A cysteine in a surface loop, just past a pair of threonines at the end of a helix, marks this site on a Morganellaceae carboxylesterase, a biotin synthesis protein. The binder was a nanobody, and both chains are numbered sequentially. All structures and binding outcomes here were computed, not measured experimentally.

Target: MLTLKEMADIVFSQAPEKKAIWLGWSLGGLVASRIALDNPNNVRALITVASSPCFAAHETWPGIKPDVLKGFEQQLSDNFHRTVERFLALQTLGTQSAREDTKALKAVVLAQPLPSVETLNGGLEILRTEDLREQLTTLCCPFIRLYGYLDGLVPRKVAALLDARYPDSPSVIFRHAAHAPFISHPDEFSETLLKQCEALSILA

Starting nanobody: QVQLVESGGGLVQAGGSLRLSCAASGFTFSTGNLAWYRQAPGKEREWVAAISFGSGATKYADSVKGRFTISRDNAKNTVYLQMNSLKPEDTAVYYCYVYRGGSYWGQGTQVTVSA

The cysteine is the target's C140. Beside it, the nanobody's N33 hydrogen-bonded to the backbone of T137 and L139. CDR2 reached the target's D38, E134 and T137, CDR3 met P142 and D168, and the framework rested on P40. Each candidate carried one replacement and was compared with the reference, the best design up to that point.

## Candidate 1: R100S

R100S, in CDR3, ranked far worse than the start. The arginine had formed a salt bridge with the target's D168, which a short, neutral serine cannot do. That loss may be why the model could no longer place the nanobody with confidence.

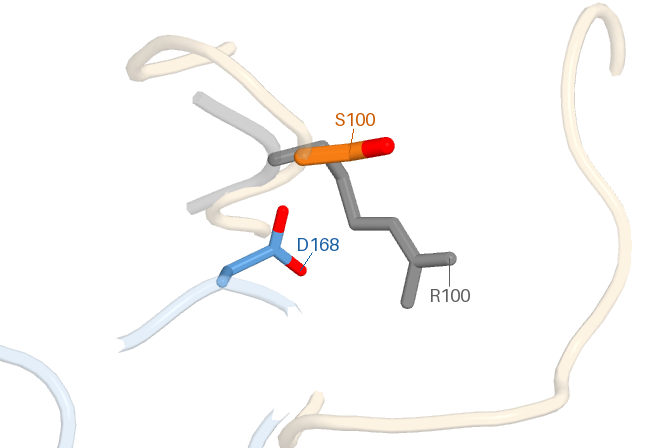
R100S laid onto the earlier pose, with the old side chain gray, the new one orange and the target's D168 blue. In every panel, a dashed line is a polar contact in that particular model; the text goes by what most predictions agree on, which may be fewer bonds.

## Candidate 2: Y97V

The calculation strongly disfavored Y97V, also in CDR3. The tyrosine had only grazed the target's C140, yet valine left no reliable binding mode. So slight a contact does not explain the result, though the ring may have supported the nanobody's own loops.

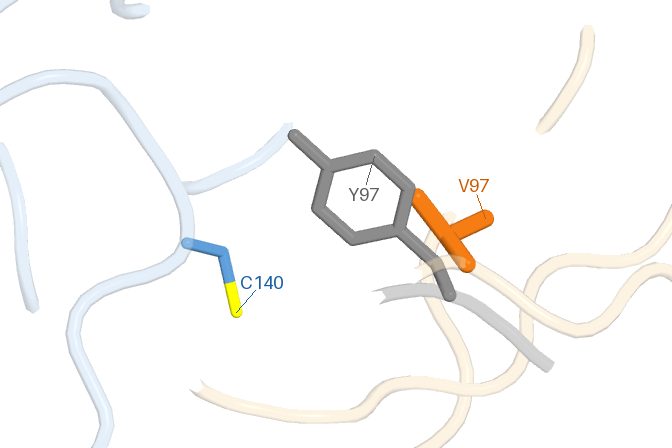
Y97V beside the target's C140.

## Candidate 3: G32E

G32E, in CDR1, was predicted to weaken binding greatly. Glycine had just brushed the target's T137, and glutamate gave no convincing complex. Added bulk or a negative charge near the target's D168 could have been responsible.

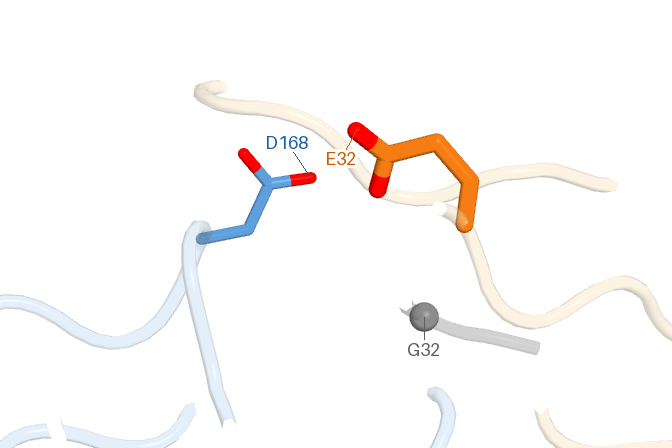
G32E with the target's D168.

## Candidate 4: Y99R

Y99R, in CDR3, ranked better and became the reference. Tyrosine had rested against the target's P142 and D168, whereas arginine kept only P142. The contacts alone do not explain the gain. A positive charge may suit the neighborhood of D168, although R99 made no salt bridge.

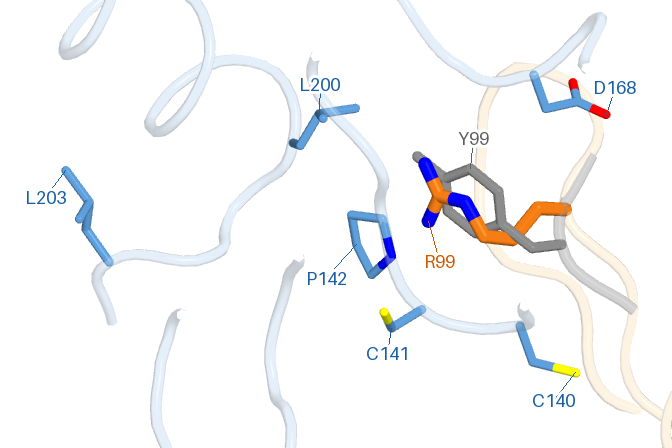
Y99R among the target's C140, C141, P142, D168, L200 and L203.

## Candidate 5: A35S

With A35S, at the end of CDR1, the nanobody was far less likely to bind, by the model. Alanine and serine both made only marginal contact with the target's C140, so the interface offers no clear reason. A hydroxyl may be poorly accommodated in this part of the fold.

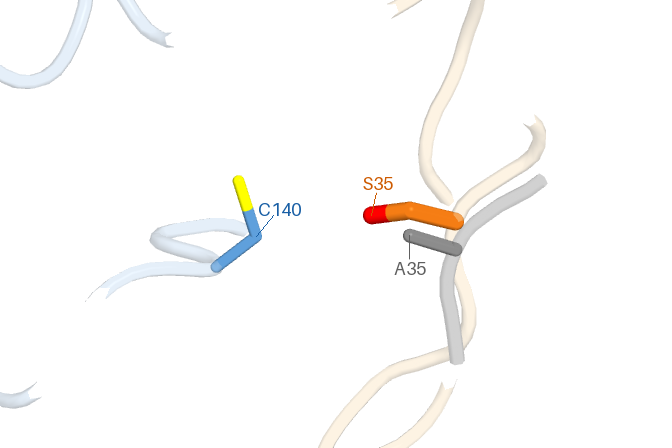
A35S near the target's C140.

## Candidate 6: A50I

A50I, in CDR2, left the ranking essentially unchanged and was not kept. Isoleucine settled against the target's T138 and C140, which alanine had scarcely reached. The nanobody's R99 also gained packing against C141 and hydrogen bonds to the backbone of L139 and C141.

Meanwhile, the nanobody's N33 and A57 lost their packing against T138 and E134, respectively, and its K59 was no longer close to the target's like-charged R34. The gains and losses apparently canceled.

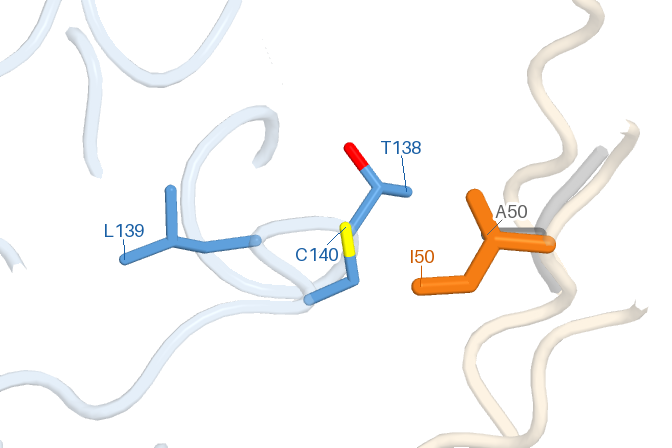
A50I with the target's T138, L139 and C140.

## Candidate 7: S52D

S52D, in CDR2, was heavily disfavored by the calculation. Serine had lain against the target's T137 and hydrogen-bonded to it, while aspartate yielded no dependable pose. A carboxylate cannot donate a hydrogen bond as a hydroxyl can, and it may also be unwelcome near the target's E134.

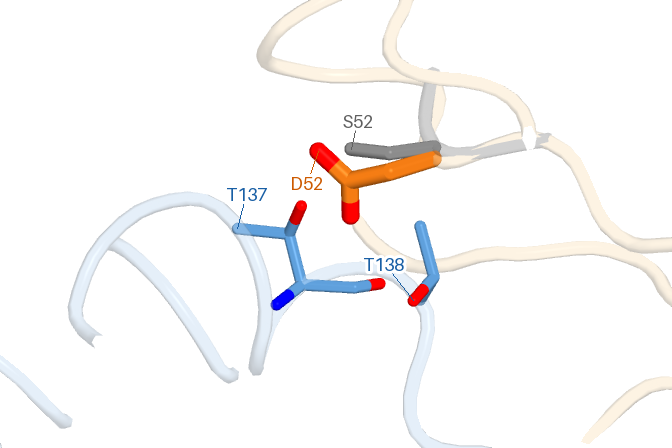
S52D laid onto the earlier pose, beside the target's T137 and T138.

## Candidate 8: G32F

G32F ranked far below the reference. This CDR1 glycine now lightly touched the target's P167, and with phenylalanine the nanobody's placement became uncertain. Since a neutral ring fared as poorly as glutamate, charge alone seems an unlikely explanation.

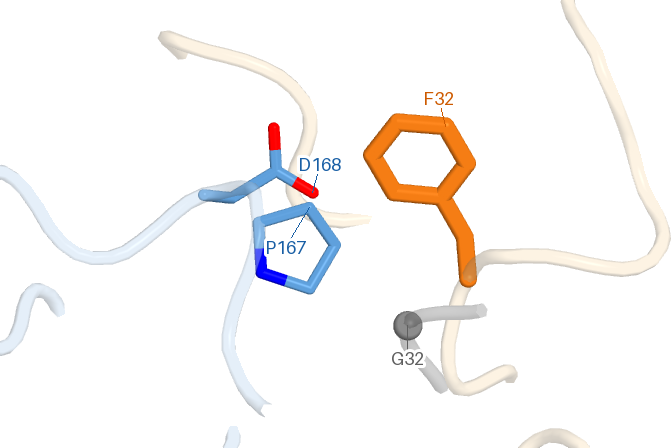
G32F laid onto the earlier pose, with the target's P167 and D168.

## Candidate 9: N33I

N33I, in CDR1, was predicted to weaken binding. Isoleucine kept the contact with the target's T138 and added C140, but gave up asparagine's hydrogen bonds to the backbone of T137 and L139. Nearby, the nanobody's S52 switched its hydrogen bond from the side chain of T137 to its backbone, and S55 gained contact with that threonine. The extra packing apparently did not repay the lost bonds.

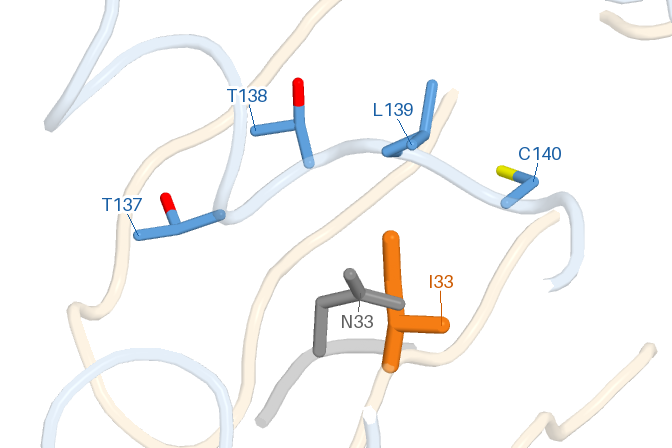
N33I against the target's T137, T138, L139 and C140.

## Candidate 10: N33Y

By the model, N33Y made binding far less likely. No trustworthy complex emerged once the amide that bonded to the target's backbone was gone. Tyrosine can form hydrogen bonds too, but its hydroxyl sits beyond a large ring, probably too far out to stand in for asparagine.

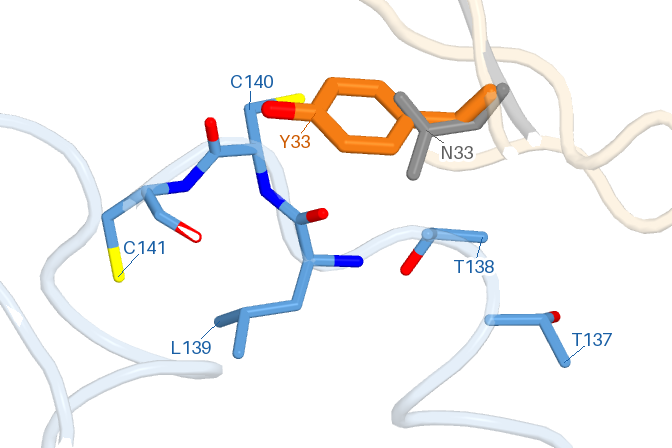
N33Y laid onto the earlier pose, along the target's T137 to C141.

## Candidate 11: G32A

G32A was strongly disfavored by the calculation. Adding only a methyl group near the target's P167 left the model unsure where the nanobody sat. Together with glutamate and phenylalanine, this suggests that CDR1 needs a backbone shape favored by glycine, or has no room for a side chain here.

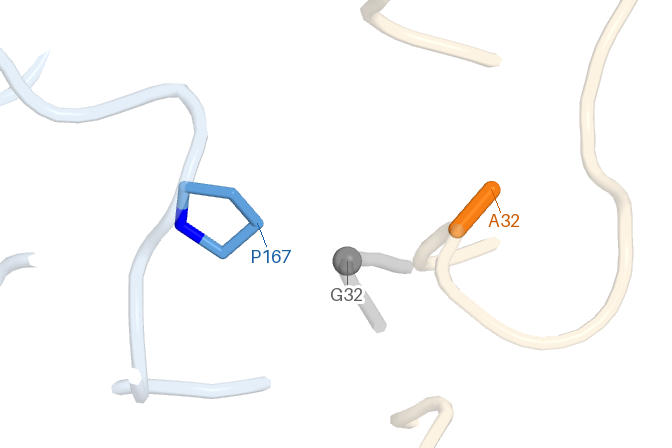
G32A near the target's P167.

## Candidate 12: Y97G

A large predicted loss of binding followed Y97G. Removing the CDR3 ring that had skimmed the target's C140 left no credible pose, as with valine. Both results fit a structural role for the tyrosine that smaller residues cannot fill.

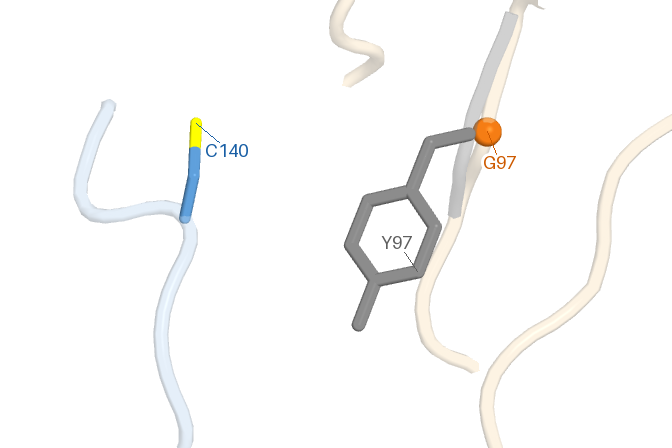
Y97G beside the target's C140.

## Candidate 13: A50L

A50L ranked far worse. Alanine had made glancing contact with the target's T138 and C140, and the leucine variant could not be placed reliably. Isoleucine is the same size and was tolerated, so shape probably mattered: leucine branches one carbon farther from the backbone.

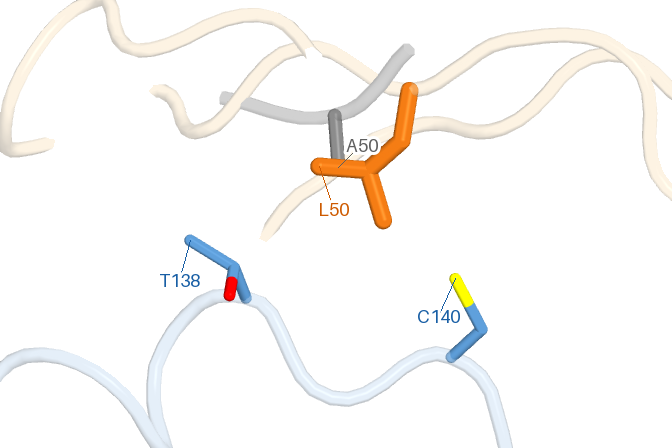
A50L with the target's T138 and C140.

## Candidate 14: R99F

The calculation disfavored R99F, in CDR3. Phenylalanine retained the contact with the target's P142 and added L200, so lost packing does not explain the drop. Both aromatic residues had now ranked below arginine, hinting that its charge or flexibility was useful.

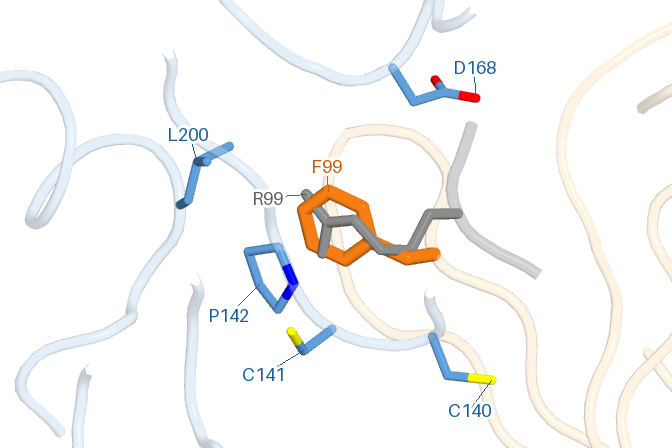
R99F among the target's C140, C141, P142, D168 and L200.

## Candidate 15: A57M

A57M, in CDR2, was predicted to strengthen binding and joined Y99R in the reference. Alanine had touched only the target's E134, while methionine also reached Q135 and T138. Its long, flexible side chain plausibly fitted along the carbon portions of these polar helix residues.

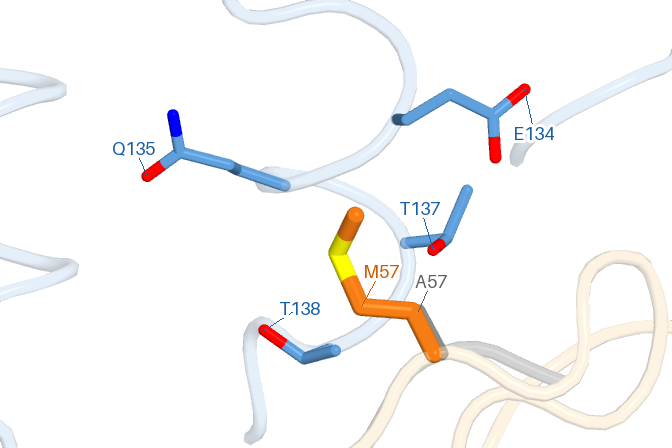
A57M along the target's E134, Q135, T137 and T138.

## Candidate 16: R99F with M57

Repeated on the new reference, R99F ranked far worse. Phenylalanine kept the target's P142 and this time added D168, while the wider interface shifted. The nanobody's S52 gained contact with T138, F53 met P167, and Y97 hydrogen-bonded to the backbone of C140.

In exchange, its T31 left P167, N33 lost its packing against T138, and S52 lost its hydrogen bond to T137. Those losses may have compounded the removal of arginine.

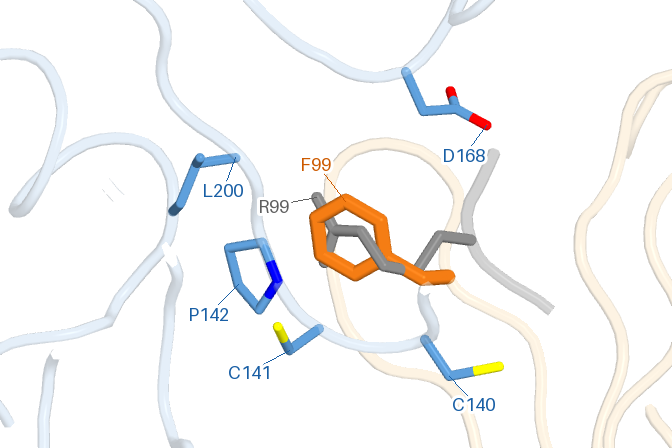
R99F with the target's C140, C141, P142, D168 and L200.

## The resulting design

The best design carried Y99R/A57M. It ranked far better than the start, and its interface was predicted with confidence.

Final nanobody: QVQLVESGGGLVQAGGSLRLSCAASGFTFSTGNLAWYRQAPGKEREWVAAISFGSGMTKYADSVKGRFTISRDNAKNTVYLQMNSLKPEDTAVYYCYVRRGGSYWGQGTQVTVSA

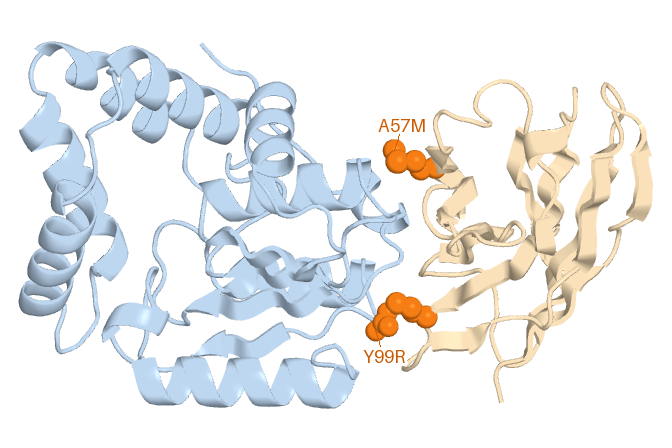
The final complex, with the target pale blue, the nanobody pale orange and the replaced side chains as orange spheres.

## What this target wants

The predictions favor compact polar side chains at the center: the nanobody's N33 bonding to the backbone of the target's T137 and L139, and its S52 bonding to T137. Around them, they prefer methionine at 57, lying along the helix, and arginine at 99, against P142.

The nanobody's T31 on P167, W47 on P40 and N41, S55 on E134, K59 on L37 and D38, and G101 on D168 completed the modeled interface, though none was varied. R100 was strongly preferred to serine, even though its initial salt bridge was absent from the final interface.

The calculations also favor keeping the nanobody's G32, A35 and Y97, however little they touched the target. They argue against isoleucine or tyrosine at 33, leucine at 50, aspartate at 52 and phenylalanine at 99. Extra packing was rewarded at 57, but brought no predicted gain at 33, 50 or 99.